The target is a HIT family protein from Phycisphaerae.

Target sequence: MSKHNLARPHDESCVFCRIVAGSIPCHRIYEDDLVLSFLDIGPVTPGHVLLIPKAHHATVMTAPPELMAELGRRLPKLARAVTQAVSCPACHVLLNSGVEAMQSVAHLHYHIIPRRLGDSFHVPWPAGKIDTATAQSLVARIGEILNEA

Starting binder sequence: GKEFKMTAKELRKELKKMGISPFAANDLLIEIMILLMFGDSMDDVEKKIKEVSKDSFSKHIEKIFKLLGGSSKESIESFLKNFLKF

Folding the sequences together gives this model.
């Protein structure tokens, strides 16, 4: 019992964990020992897919780095396959961490969203400005935090 | 049939009365959406809802589904897509 629990974190209340367990269905497109990929049921464009770790981790900030590396290894082939399947020249790869970043399920997931000119998806990008003092302060604070690890 | 009568405000109020947090409600509503989309009929969906309602987290799912009842599968799907910001 304990050996099996050490291999993969799981949350019975998580809808993605229930998909991984097979308790509820999905449109699976790829699966291996570590990851599962399936169509988003509310696609923003045709071919919108999700890529998730099978292990339950809520956000990119709390996930093991080695797991994030394994997800990264699958991204290029999935993005290529998805964009080719719908004949799109481009895609977004998005990972929303936290409700403030519109994360709806607390099990980290990459979106792969095919894009073409004139499609129905519009992303506001209200670019701001940053002064030198603010930039220097942020660089110093971020560097300090990174070095504490 | 009949047009869907539940509003987003009313559903949030009912979920709050059940003691269900917005985060927990989100997972339950996504599960309902999946079962609706994969079900062949409302009878099939109701059967699946009862099956999944037997575990500890999903025990409220049948109650939530009943709040949405009386409407067509398509009306409930449309409502949930807007509510979940699909």
């Amino acid at each position: 019992m304990s050996k099996h629990n050490l291999a993969r974190p799981h949350d019975e209340s998580c809808v993605f964990c229930r998909i991984v367990a097979g308790s509820i269905p999905c449109h699976r497109i790829y699966e291996d020992d570590l990851v599962l990929s399936f169509l988003d049921i509310g696609p923003v464009t045709p071919g919108h897919v999700l890529l998730i770790p099978k292990a339950h981790h809520a956000t990119v900030m709390t996930a093991p780095p080695e797991l994030m590396a394994e997800l990264g290894r699958r991204l290029p082939k999935l993005a290529r396959a998805v964009t080719q399947a719908v004949s799109c020249p481009a895609c977004h790869v998005l990972l929303n961490s936290g409700v403030e970043a519109m994360q709806s399920v607390a099990h980290l997931h990459y979106h792969i969203i095919p894009r073409r000119l004139g499609d129905s998806f519009h992303v506001p990008w209200p670019a701001g400005k940053i002064d030198t003092a603010t930039a220097q302060s942020l660089v110093a604070r971020i560097g300090e935090i990174l070095n504490e690890a | 049939g009949k047009e869907f009568k539940m509003t987003a405000k009313e559903l949030r109020k009912e979920l709050k009365k059940m003691g269900i947090s917005p985060f927990a409600a989100n997972d339950l509503l996504i599960e309902i959406m999946i079962l609706l989309m994969f079900g062949d009929s409302m009878d099939d969906v109701e059967k699946k809802i009862k099956e999944v309602s037997k575990d500890s987290f999903s025990k409220h799912i049948e109650k939530i589904f009943k709040l949405l009842g009386g409407s067509s599968k398509e009306s409930i799907e449309s409502f949930l897509k807007n509510f979940l910001k699909f």

All structures and binding effects described here come from computer models, and none has been tested experimentally.

## Design 1: positions 38 and 55

F38Q+D55P is predicted to bind much worse than the starting binder. The binder's Phe38, in helix 2, normally rests against the target's Pro25, Cys26 and His27, while its loop residue Asp55 forms a salt bridge with target Arg18. The new design cannot be placed reliably, so the lost aromatic ring and the stiffened loop are both suspects. The starting binder remains the parent sequence, which only a predicted improvement replaces.

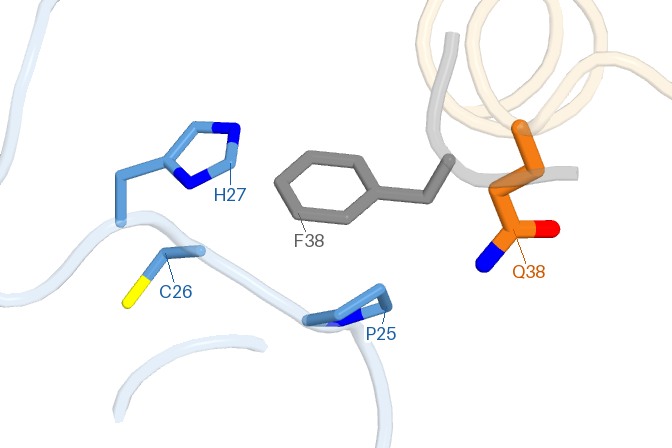
F38Q beside target Pro25, Cys26 and His27, with the old side chain in gray, the new one in orange and target residues in blue. These views use one predicted model apiece and draw its polar contacts as dashes; the text counts only contacts that most of the models share.

## Design 2: position 31

E31F is computed to be strongly unfavorable. The binder's Glu31, in helix 2, lies against target Arg18 and Ile24 and pairs with the arginine's positive charge. Phenylalanine is bulkier and uncharged, and no dependable binding arrangement emerges with it. This suggests that the site needs the acid, has no room for a ring, or both.

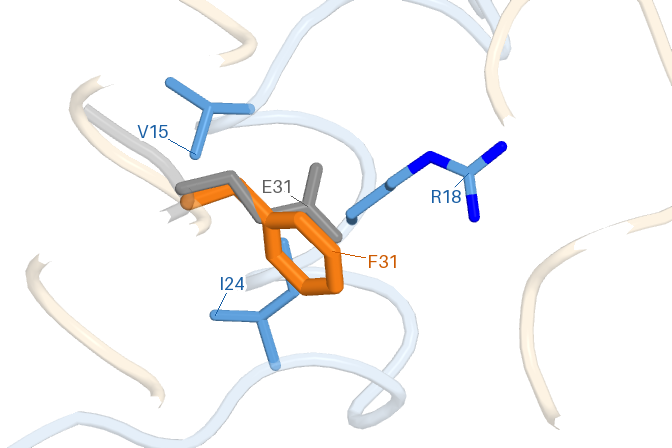
E31F with target Val15, Arg18 and Ile24.

## Design 3: positions 23 and 27

F23Y+D27N is predicted to bind better. In binder helix 2, Phe23 only grazes target Val99, whereas Tyr23 hydrogen bonds to target Asp11 and meets Ala106. The binder's Asp27 contacts just Val15 on the target, while Asn27 also reaches Ser13 and Cys14 and hydrogen bonds to the Val15 backbone. Binder Phe57 picks up target Glu12 as well.

Both changes add hydrogen bond donors, and a neutral amide plausibly suits a loop carrying the target's acidic Asp11 and Glu12. Both enter the parent sequence.

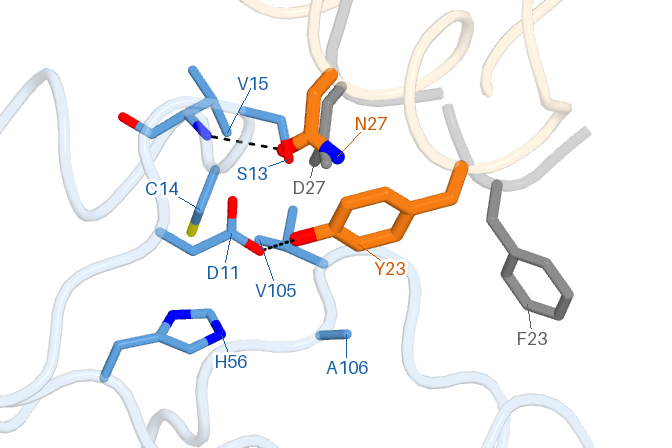
F23Y+D27N among target Asp11, Ser13, Cys14, Val15 and Ala106.

## Design 4: positions 26 and 27

Predicted binding is much worse with N26D+N27G. The binder's Asn26 hydrogen bonds to the backbone of target Ser104, but Asp26 makes only faint contact there. Gly27 gives up the hold that Asn27 had on target Ser13, Cys14 and Val15. Losing both amides may loosen this end of the interface, and glycine could also weaken the helix.

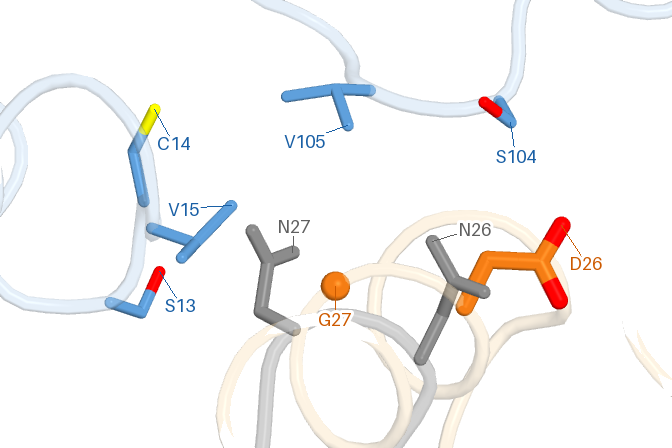
N26D+N27G near target Ser13, Cys14, Val15 and Ser104.

## Design 5: positions 23 and 57

Y23R+F57N is computed to be unfavorable. Binder Arg23 still touches target Ala106 but loses tyrosine's hydrogen bond to Asp11, despite its complementary charge. In a binder loop, Asn57 keeps phenylalanine's contacts with target Glu12 and Ser13 and adds a hydrogen bond to Glu12. That bond apparently does not make up for giving up the aromatic rings.

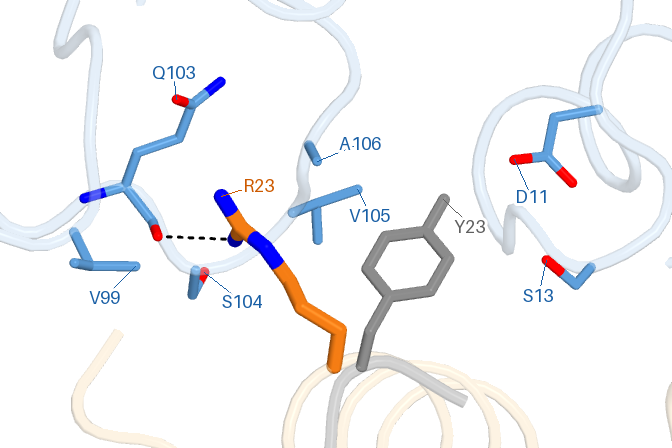
Y23R with target residues including Asp11, Ser104, Val105 and Ala106.

## Design 6: positions 27 and 57

N27S+F57Y is predicted to bind worse. Binder Ser27 preserves the hydrogen bond to the target's Val15 backbone, but the shorter side chain no longer reaches Ser13 or Cys14. Binder Tyr57 loses target Glu12, and the Asp55 salt bridge to target Arg18 disappears. Thinner coverage of this target loop may be the cost.

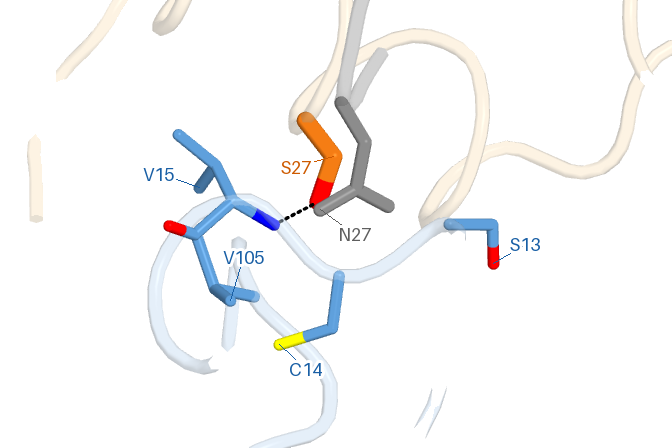
N27S next to target Ser13, Cys14, Val15 and Val105.

## Design 7: positions 38 and 58

The pair F38T+S58W is computed to be unfavorable. In binder helix 4, Ser58 only skims target Arg18, while Trp58 spreads over Ser13, Val15 and Arg18 and hydrogen bonds to the Glu12 backbone. Binder Thr38, however, retains only target Pro25, and the binder settles differently, losing its Asp55 salt bridge. The smaller residue at 38 or crowding by tryptophan could outweigh the new contacts.

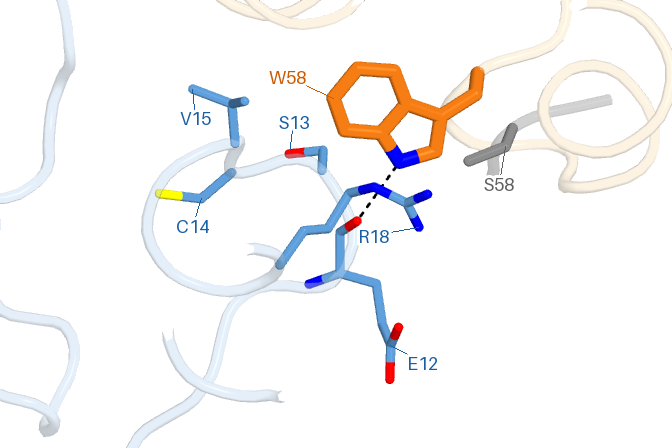
S58W alongside target Glu12, Ser13, Val15 and Arg18.

## Design 8: positions 30 and 36

I30A+L36A is predicted to bind far worse. Binder Ala30 still touches target Val15, as Ile30 did, though neighboring Asn27 no longer nestles against that valine. Neither leucine nor alanine at binder position 36 contacts the target consistently. The contacts explain little of so large a drop, and trimming these hydrophobic side chains in helix 2 may undermine the binder's own fold.

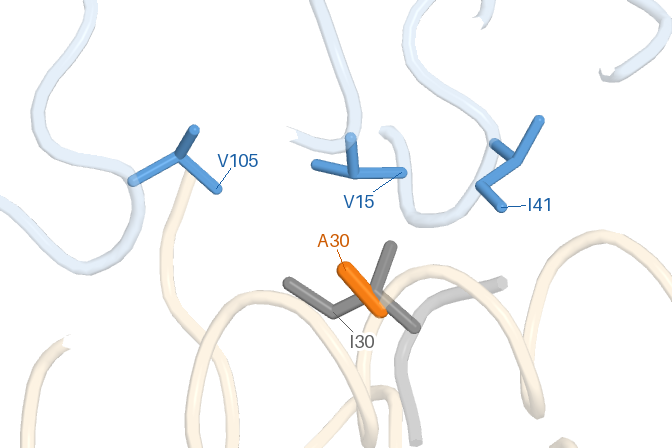
I30A with target Val15, Ile41 and Val105.

## Design 9: positions 26 and 86

N26I+F86Y leaves predicted binding about the same. Binder Ile26 trades the hydrogen bond to target Ser104 for simple packing against it. At the binder's tail, Tyr86 loses the contacts Phe86 made with target Ile41 and Gly42. Neither original interaction looks essential, and the parent sequence stays as it is.

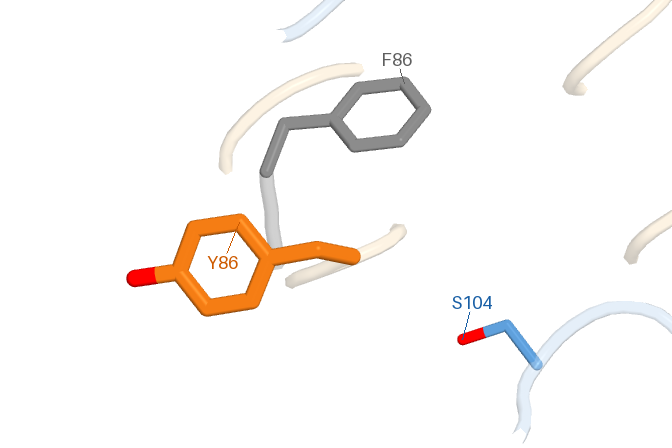
F86Y and target Ser104, with the old binder superimposed on the new pose.

## Design 10: positions 38 and 57

F38Y+F57V is predicted to bind worse. Binder Tyr38 keeps the contacts with target Pro25, Cys26 and His27 and adds a hydrogen bond to His27. Binder Val57 still meets target Glu12 and Ser13. The losses lie elsewhere: binder Glu31 fits less closely against target Arg18, and binder Phe86 leaves target Ile41. The added hydroxyl or the smaller valine may subtly alter the fit.

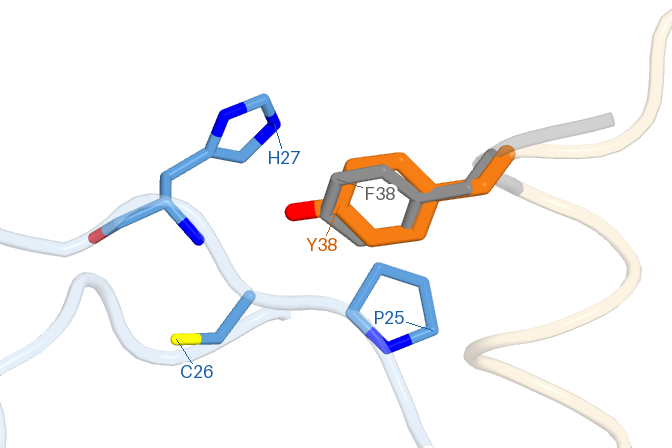
F38Y beside target Pro25, Cys26 and His27.

## Design 11: positions 23 and 38

Y23F+F38Y is computed to be highly unfavorable. Binder Phe23 lies against target Ser104, Val105 and Ala106 but cannot hydrogen bond to Asp11. Binder Tyr38 again bonds to target His27, and Glu31 again loses packing against target Arg18. The drop exceeds that of design 10, which also has Tyr38, hinting that the hydroxyl at position 23 is useful.

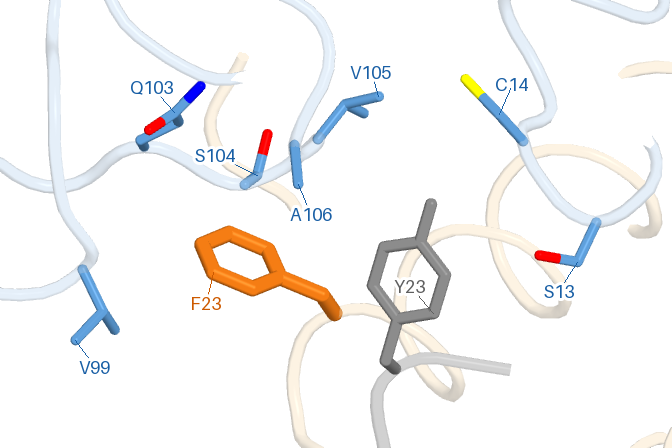
Y23F among target residues including Val99, Ser104, Val105 and Ala106.

## Design 12: positions 35 and 38

With L35A+F38Y, the design is predicted to bind worse. In binder helix 2, Ala35 loses leucine's light contact with target Ile24 and Pro25. Binder Tyr38 hydrogen bonds to target His27 but slips off Cys26. Every design with Tyr38 has now fared worse and loosened binder Glu31 against target Arg18, which casts suspicion on the tyrosine, although it is never tested alone.

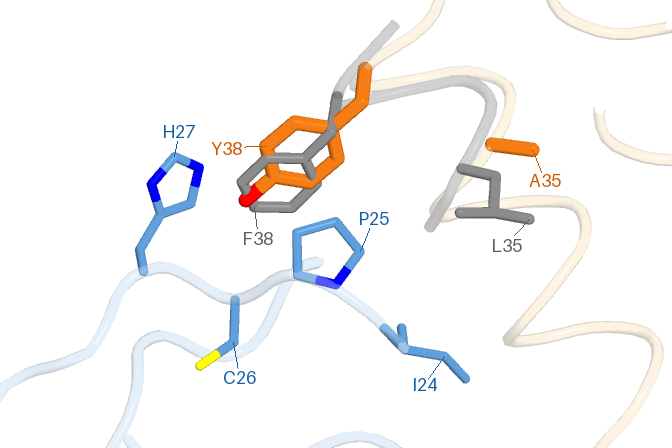
L35A+F38Y by target Ile24, Pro25, Cys26 and His27.

## Design 13: position 37

M37S is computed to be favorable. The binder's Met37, in helix 2, leans on target Ile41, which Ser37 only brushes, and binder Tyr23 gains packing against target Asp11. The local contacts do not explain the improvement, though removing a long side chain might let the helix settle more comfortably. Ser37 joins the parent sequence.

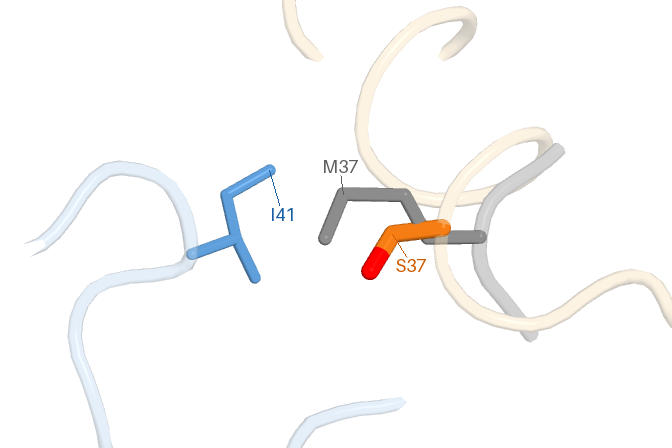
M37S next to target Ile41.

## Design 14: positions 52 and 55

V52I+D55G is predicted to bind better. In binder helix 3, the longer Ile52 fits against target Arg18, Ser23 and Ile24, which valine hardly reaches. Binder Gly55 gives up the salt bridge to target Arg18. Meanwhile, binder Tyr23 exchanges target Asp11 for Ser104 and Val105, and Asn27 swaps packing against target Ser13 for a hydrogen bond to its backbone.

Better filling at 52 or a more flexible loop at 55 could be responsible, and neither the Asp55 salt bridge nor the Asp11 hydrogen bond appears indispensable. Both changes are carried forward.

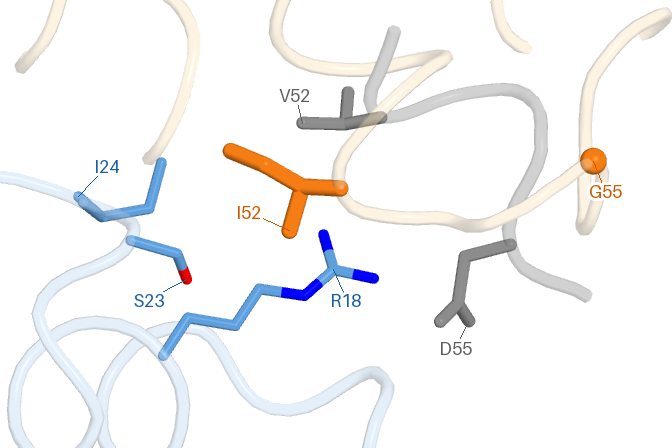
V52I+D55G with target Arg18, Ser23 and Ile24, the old binder overlaid on the new pose.

## Design 15: positions 15 and 16

L15H+K16E is computed to be unfavorable. These positions in binder helix 1 have no lasting contact with the target before or after. Even so, binder Ile52 loses target Ser23, and binder Ser53 loses a hydrogen bond to target Arg18. The effect is presumably indirect, perhaps through the binder's internal packing or charge.

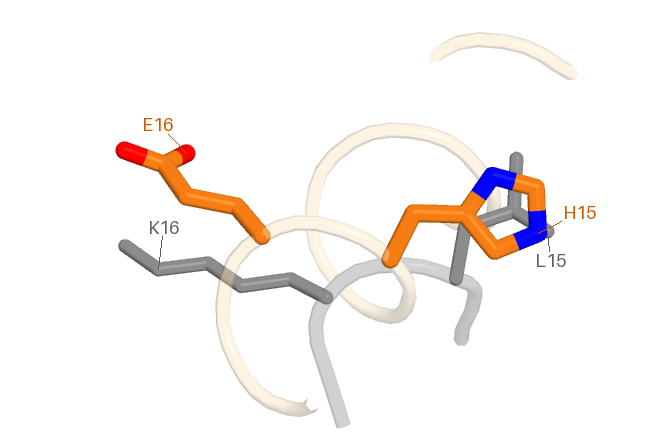
L15H+K16E, with no target residue near enough to show.

## Design 16: position 85

K85R makes little difference to predicted binding. In the binder's tail, Lys85 has no regular partner, while Arg85 keeps the positive charge and reaches target Val44. This peripheral contact seems to add little, and the change is not kept.

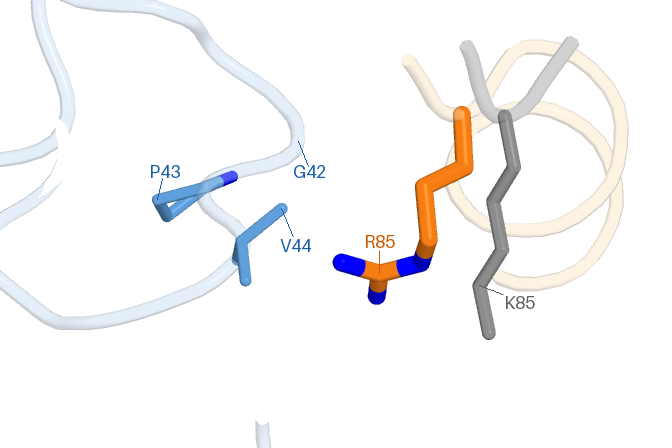
K85R near target Gly42, Pro43 and Val44.

## Design 17: positions 30 and 85

I30T+K85R is computed to be roughly neutral. Binder Thr30 maintains contact with target Val15 and adds Val105, while binder Arg85 now makes a backbone hydrogen bond with target Ser104. Threonine is branched like isoleucine, which may preserve enough of the shape at position 30. The parent sequence is unchanged.

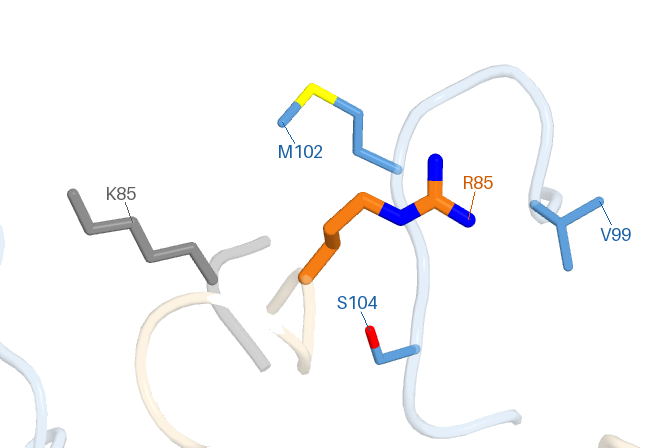
K85R with target Val99, Met102 and Ser104.

## Design 18: positions 84 and 86

L84Y+F86Y is predicted to bind about as well as the parent sequence. In binder helix 5, Tyr84 sits more fully against target Ser104 than leucine does. Binder Phe86, which by now rests on target Met102 and Phe121, becomes a tyrosine with only glancing contacts. The gain and loss may cancel, and neither change is kept.

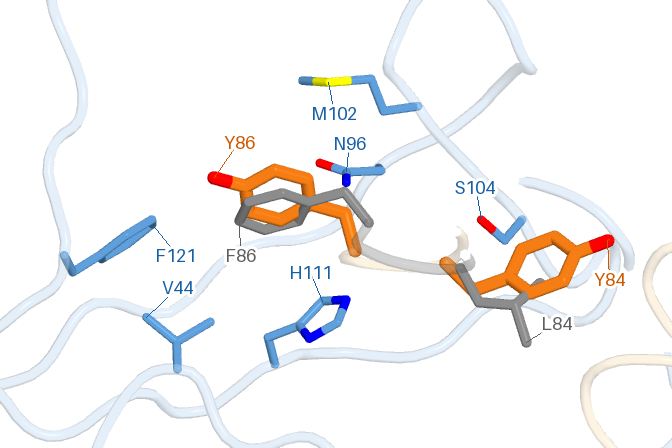
L84Y+F86Y among target Met102, Ser104, His111 and Phe121.

## What this target wants

The best design overall is design 14, which carries F23Y+D27N+M37S+V52I+D55G. It is predicted to bind much better than the starting binder, with a confidently modeled interface.

Final binder sequence: GKEFKMTAKELRKELKKMGISPYAANNLLIEIMILLSFGDSMDDVEKKIKEISKGSFSKHIEKIFKLLGGSSKESIESFLKNFLKF

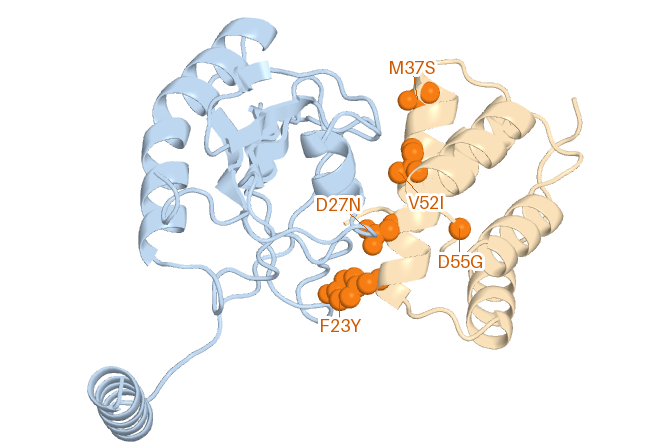
The final complex, with the target in pale blue, the binder in pale orange and side chains that differ from the start as orange spheres.

The predictions favor an interface carried by binder helix 2. At one end, they favor Tyr23 against target Ser104, Val105 and Ala106, and the neutral amide of Asn27 bonding to the backbone of target Ser13 and Val15. Binder position 26 accepts asparagine or isoleucine, and position 30 takes a branched side chain against target Val15.

Target Arg18 is best met by the binder's acidic Glu31, supported by Ile52 and a hydrogen bond from Ser53, with glycine accommodated at 55. Farther along, binder Met33, Ile34, Leu35 and Phe38 supply a hydrophobic face for target Ile24, Pro25 and Ile41, and serine is preferred to methionine at 37. The binder's tail tolerates the changes tried without predicted gain.

The predictions argue against phenylalanine at binder position 31. Less certainly, since these changes come in pairs, they also disfavor replacing Phe38 or Phe57, shrinking Asn27, trimming Ile30 and Leu36 to alanine, and disturbing Leu15 and Lys16 away from the interface.